# Reading a minibinder's interface with tRNA-specific adenosine deaminase

The target is tRNA-specific adenosine deaminase, an enzyme that converts adenosine to inosine in transfer RNA. The site is a helix near its C-terminus, rich in basic and hydrophobic side chains, together with neighboring loops.

Target sequence: MSDDIAFMQQALELAREAASLGEVPVGAVAVLDGNVVGTGYNRRECDRNPFAHAEMLALAAAAKARDAWRLSGVTLYVTLEPCAMCAGALVQSRVTRLVFGTMDPKAGAVGSLYNLVEEPRHNHRLQVTSGILAEDSRQLLKTFFERLRAKRREN

Starting binder, 65 residues: MTKEEENELFDQLVDAMIELLDNPDLAARFHYDEKGVYDTETGEYYPTADFSDELFRFVLRFFYF

Here is the predicted structure of the unmutated complex.
């Protein structure tokens, strides 16, 4: 439990980095055997890449670090409930456990709209923990959208 | 759209996002079908053809984050 909080704090710092670049603030950390093996933060706008979600970048980095596509034993920490793309990537990469912060009621694929990572018909299912530092994650998103509104009003 | 109309829609979208983040079991008030934004509370439909570039980029962030 305390390790989950510590790794989620790291994901939150990555989310703040995304916010500083004008990106929706989502951060992710991939951990194996207590060690960070990949990180990512949302870069969709900066990279002009529709796949550049925090989770996707963290998983790609972890796969590179392990020199393997199979990420058995990895726990992914992410500040926002994964969308359908990232949930599918977690299943396909054989990630063992997902820990996420706040729900995404619009696009979340791990409880909000449906649940792709616990689907029994898939050939792999993840363990899921939700709500770790959820209030911090939610507040970061709220602050981001408030700042976009404030900037519009100044102009 | 007038600047005032855009500002009002922008404000309503932000308010709706914050409400959903605080209350994730609520039904989404606004829907986007790539041709426009539909407000389920008022029945208003806002075609994207009428949007400024700034509003359109915000709408994409709002519905696809």

Each design makes one substitution in the template, the best binder so far. All structures and outcomes here are computed, and none is an experimental measurement.

## 1. V14K

What does V14K do in the binder's first helix?

Prediction: Computed binding drops sharply. Valine rests against target F145 and R149, whereas the lysine variant cannot be placed reliably. A long, positive side chain probably fits poorly beside that ring and arginine.

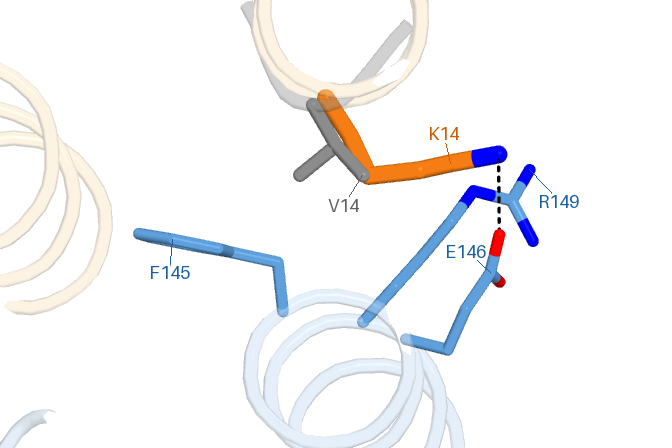
V14K is shown with the old side chain gray, the new one orange, and target F145, E146 and R149 blue. Dashes in these pictures mark polar contacts in a single prediction; the discussion ignores those that don't recur across predictions.

## 2. F65L

Does F65L, at the binder's C-terminus, make a difference?

Prediction: Computed binding is about level, so phenylalanine stays. Leucine keeps the contacts with target V24, L80 and F145 and adds a backbone hydrogen bond to R44, suggesting that aromaticity is optional here.

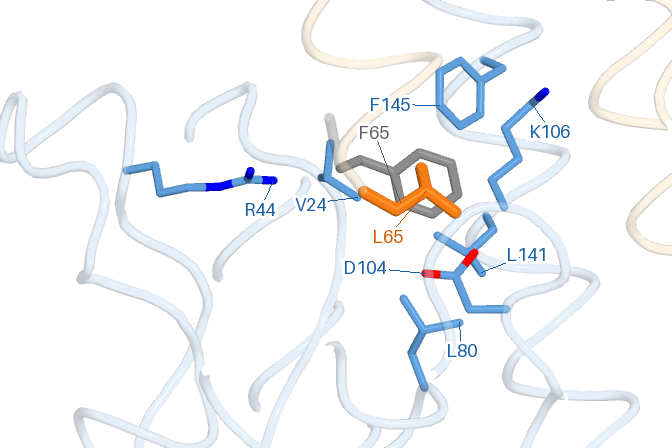
F65L is shown among target residues including V24, R44, L80 and F145.

## 3. P24I

How does P24I fare in the loop after the first helix?

Prediction: It falls far behind. Proline lies against target P105, while isoleucine yields no dependable model of the complex. Proline's rigid ring may set the loop's shape.

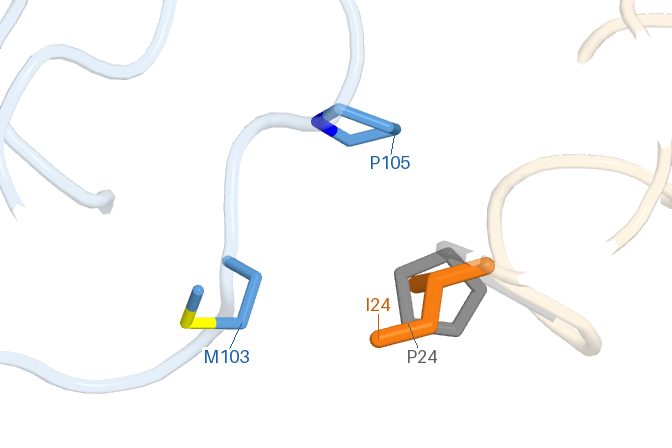
P24I appears beside target M103 and P105.

## 4. F62L

What follows from F62L in the second helix?

Prediction: Predicted affinity is higher, and this design becomes the template. Phenylalanine only grazes target K106, but leucine settles against target F145. The smaller, branched side chain seems to fit this hydrophobic surface more easily.

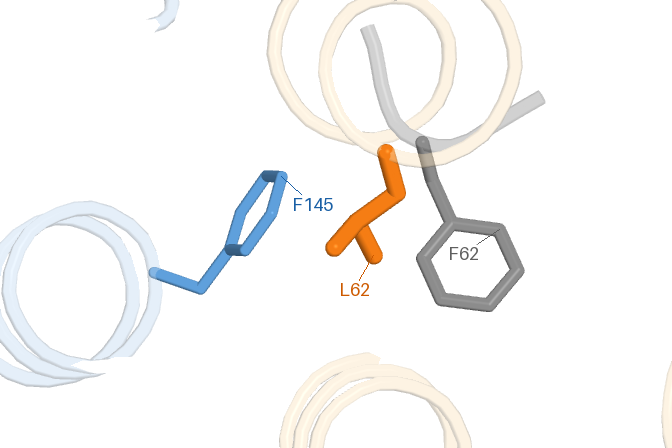
F62L is drawn with target F145.

## 5. D22L

What happens with D22L, at the end of the first helix?

Prediction: The substitution is computed to be strongly unfavorable. Aspartate forms salt bridges with target R138 and K142; leucine merely brushes R138, and binder L21 loses its packing there too. The missing negative charge is the likely cause.

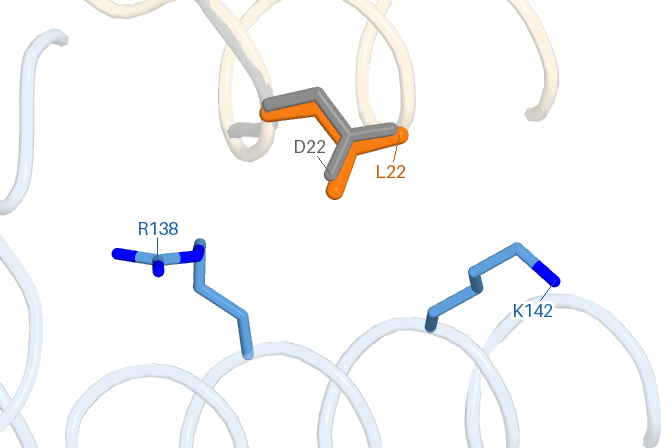
D22L is shown near target R138 and K142.

## 6. D11Q

How does the first helix take D11Q?

Prediction: Computed binding goes down. Aspartate makes a salt bridge with target R153 and a backbone hydrogen bond to R149. Glutamine still leans on R149 but hydrogen-bonds only to R153, apparently a poor replacement for a charge pair.

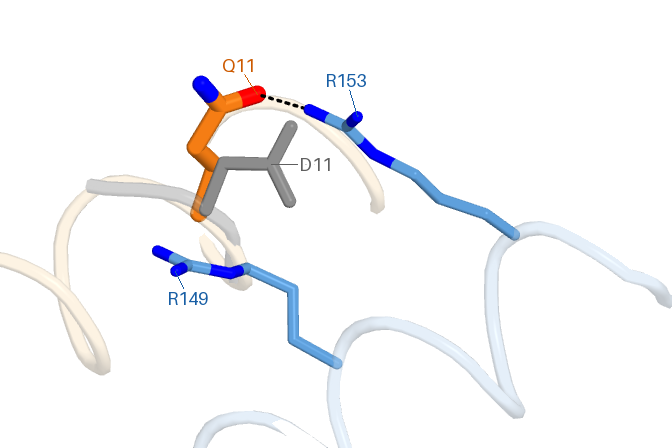
D11Q appears with target R149 and R153.

## 7. V14W

What does a large ring, V14W, do in the first helix?

Prediction: Predicted affinity is much lower. Tryptophan keeps valine's partners, reaches target E146 and hydrogen-bonds to the F145 backbone. However, target R149 trades its salt bridge with binder D15 for one with D11, whose other contacts with it disappear. The bulk probably disturbs this network.

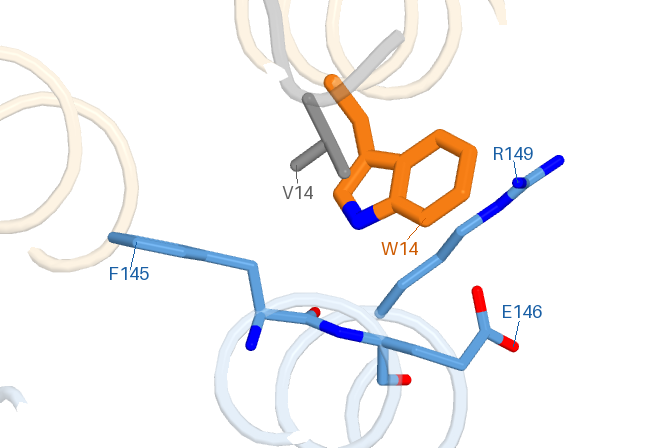
V14W is drawn beside target F145, E146 and R149.

## 8. V14Q

And a neutral, polar side chain there, V14Q?

Prediction: This design comes out far behind. Glutamine adds hydrogen bonds to target R149 and the F145 backbone, but binder F10 loses its packing with target L148 and R149, as does binder M17 with target F145. Compact valine may leave its neighbors room to pack.

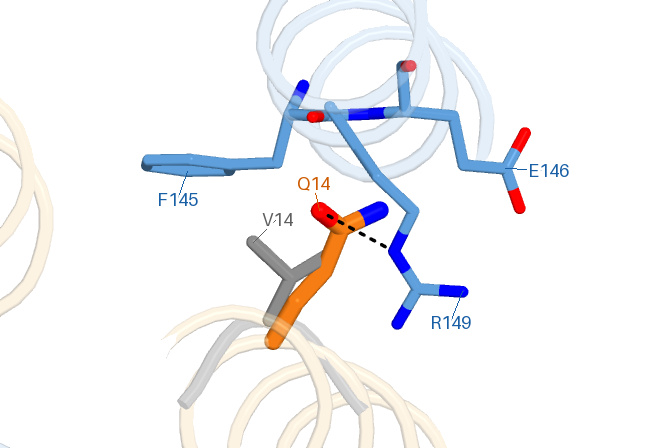
V14Q is shown with target F145, E146 and R149.

## 9. D11A

What comes of shortening a first-helix side chain with D11A?

Prediction: Predicted affinity is lower. Alanine still touches target R149 but gives up the backbone hydrogen bond to it and the salt bridge with R153. As with glutamine, the lost charge appears to matter.

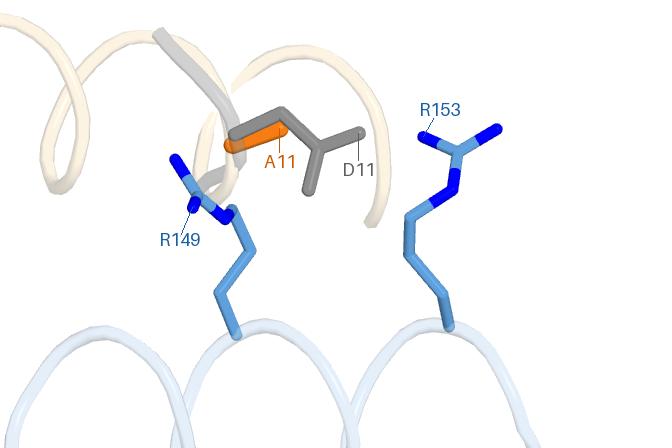
D11A appears near target R149 and R153.

## 10. F30Y

Does adding a hydroxyl through F30Y, in the binder's first strand, matter?

Prediction: Computed binding hardly moves, and the template stands. Either ring only skims target K106, so the hydroxyl presumably has little to engage.

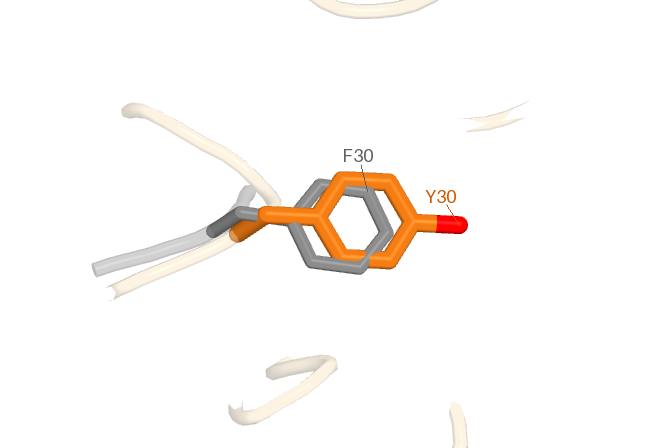
F30Y is shown with no target residue close enough to draw.

## 11. D11Y

How does an aromatic side chain, D11Y, compare with aspartate?

Prediction: Computed binding falls steeply. Tyrosine spreads over target R149, R152 and R153, and binder L21 gains contact with target K142, yet aspartate's salt bridge and backbone hydrogen bond vanish. Extra packing seems unable to replace them.

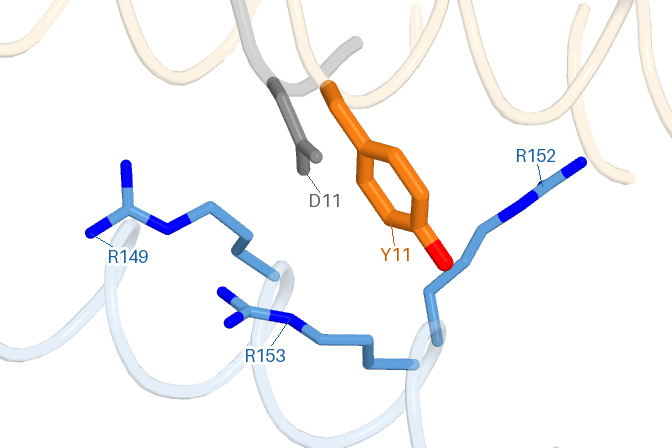
D11Y is drawn with target R149, R152 and R153.

## 12. N7A

What is the effect of N7A, early in the first helix?

Prediction: It is computed to be unfavorable. Asparagine hydrogen-bonds to target R152, which alanine scarcely reaches. Removing the amide, a natural acceptor for arginine, probably explains the loss.

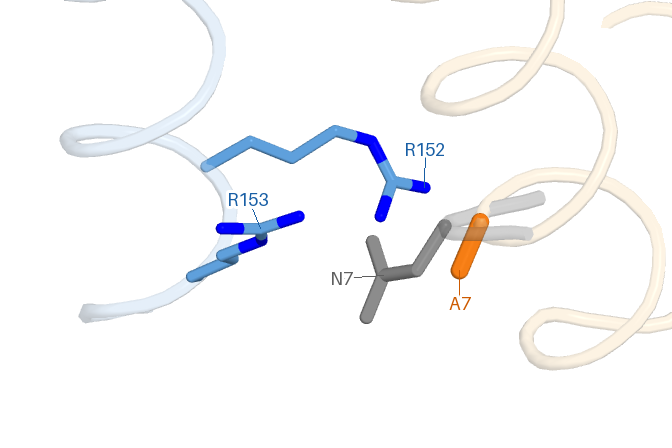
N7A appears beside target R152 and R153.

## 13. F58I

Where does F58I, in the second helix, leave the design?

Prediction: Predicted affinity is about the same, and the substitution is not kept. The template's phenylalanine contacts target L148, K151 and R152, while isoleucine retains only R152. The ring's wider reach seems to contribute little.

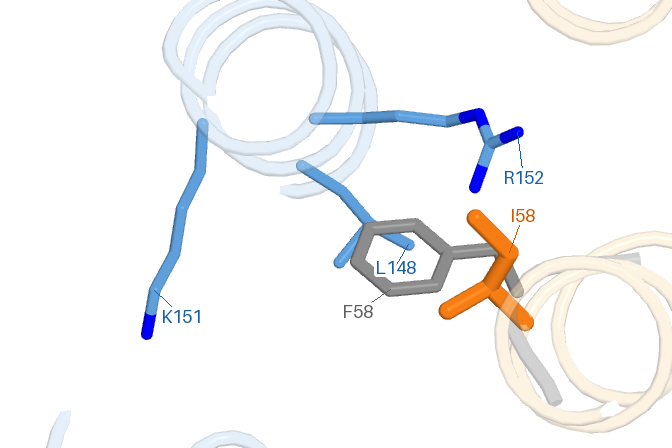
F58I is shown with target L148, K151 and R152.

## 14. F58D

What about an acid at that position, F58D?

Prediction: Computed binding goes up, and F58D joins F62L in the template. Aspartate exchanges the ring's packing for a salt bridge with target R152, while binder E54 loses its own bridge to that arginine. Position 58 may be the better place to present the charge.

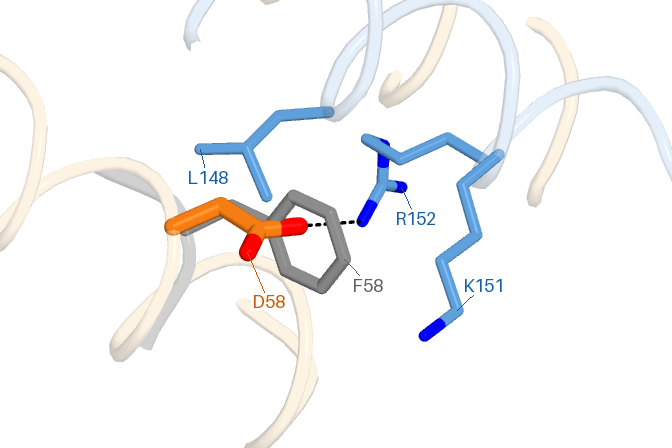
F58D is drawn near target L148, K151 and R152.

## 15. L60D

How does another second-helix acid, L60D, fare?

Prediction: It comes out roughly even and is set aside. Neither side chain has a consistent contact with the target, which likely explains the indifference, although binder L21 gains packing against target F145.

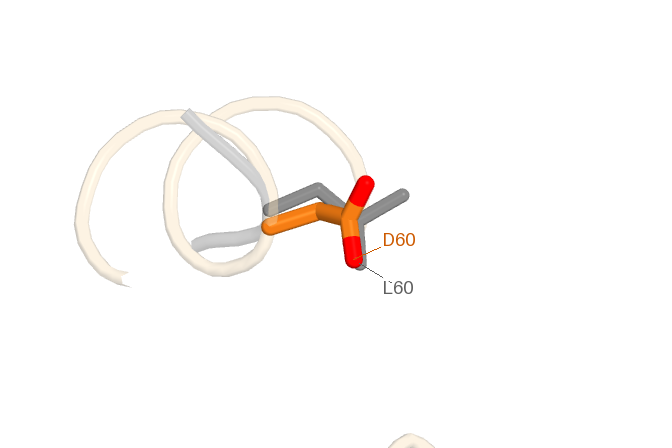
L60D appears with no target residue near enough to include.

## 16. F65I

What does F65I do at the binder's tail?

Prediction: Predicted affinity is essentially unchanged, so the template keeps phenylalanine. Isoleucine holds on to target V24, L80 and F145 but lets go of L141. This patch appears to accept several hydrophobic shapes.

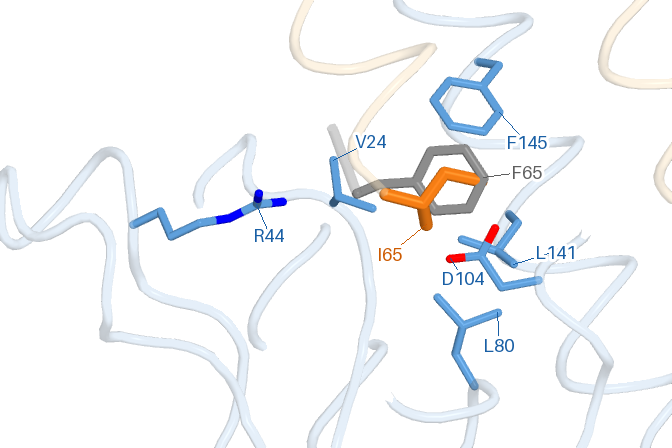
F65I is shown among target residues including V24, L80, L141 and F145.

## 17. I18F

What results from I18F in the first helix?

Prediction: The design comes out ahead and becomes the template. Phenylalanine keeps isoleucine's contacts with target K142 and E146 and extends to F145, a plausible source of the gain. Packing also shifts elsewhere: for example, binder R61 picks up target F145 as binder M17 leaves it.

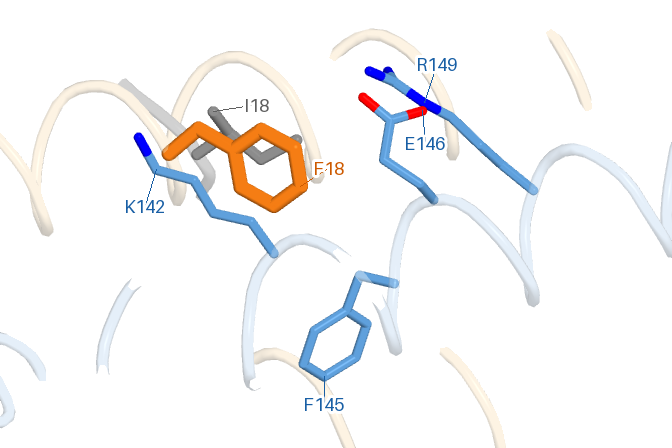
I18F is drawn with target K142, F145, E146 and R149.

## 18. D58E

Does lengthening the second-helix acid with D58E change anything?

Prediction: Computed binding holds about steady, and aspartate remains. Glutamate preserves the salt bridge with target R152 and adds packing against it and L148, while binder N7, L55 and R61 each lose some packing. Charge seems more important here than length.

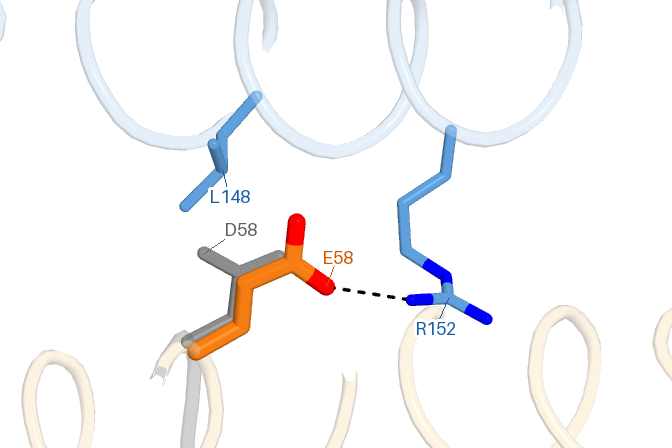
D58E appears beside target L148 and R152.

## 19. F18Q

How does F18Q, an amide in place of the ring, compare?

Prediction: Predicted affinity is lower, so phenylalanine stays. Glutamine hydrogen-bonds to target E146 and the K142 backbone, but both it and binder R61 lose touch with target F145. Although binder L21 gains that contact, the ring's packing appears to be worth more.

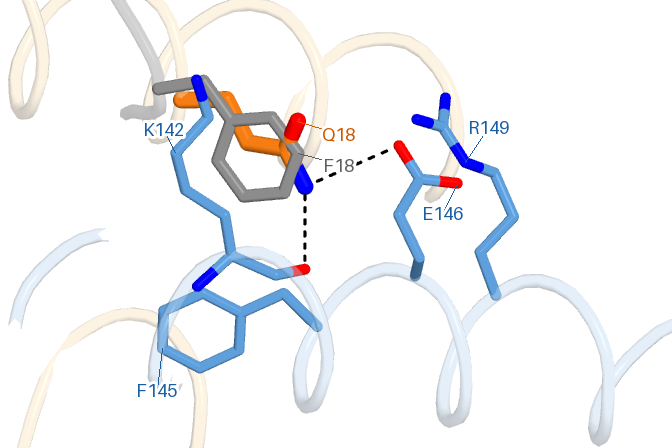
F18Q is shown near target K142, F145, E146 and R149.

## What this target wants from a binder

The best design is I18F/F58D/F62L. Its predicted affinity is much higher than that of the starting binder, and its interface is modelled with confidence.

Final sequence: MTKEEENELFDQLVDAMFELLDNPDLAARFHYDEKGVYDTETGEYYPTADFSDELFRDVLRLFYF

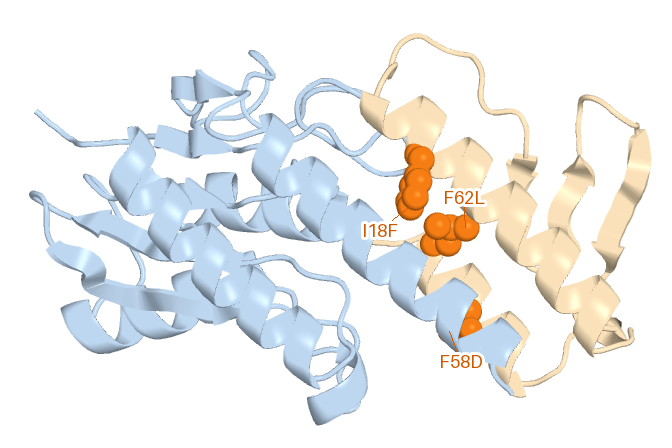
The final complex has the target in pale blue and the binder in pale orange, with the I18F/F58D/F62L side chains as orange spheres.

The predictions favor well-fitted hydrophobic side chains around target F145: compact valine at binder position 14, phenylalanine at 18 and leucine at 62. Position 65 does about equally well with phenylalanine, leucine or isoleucine, and proline at 24 is preferred against target P105.

Around that center, they favor acidic or polar partners for the target's basic residues. Binder D11 pairs with target R153, binder D22 with target R138 and K142, and binder N7 and either acid at 58 with target R152. The substitutions tried at binder positions 30 and 60 matter little.

The predictions argue against long or bulky side chains at 14, isoleucine at 24, and removing the acids at 11 and 22, the amide at 7 or the ring at 18. Added contacts alone are a poor guide, since several designs gain hydrogen bonds or packing while computed binding goes down.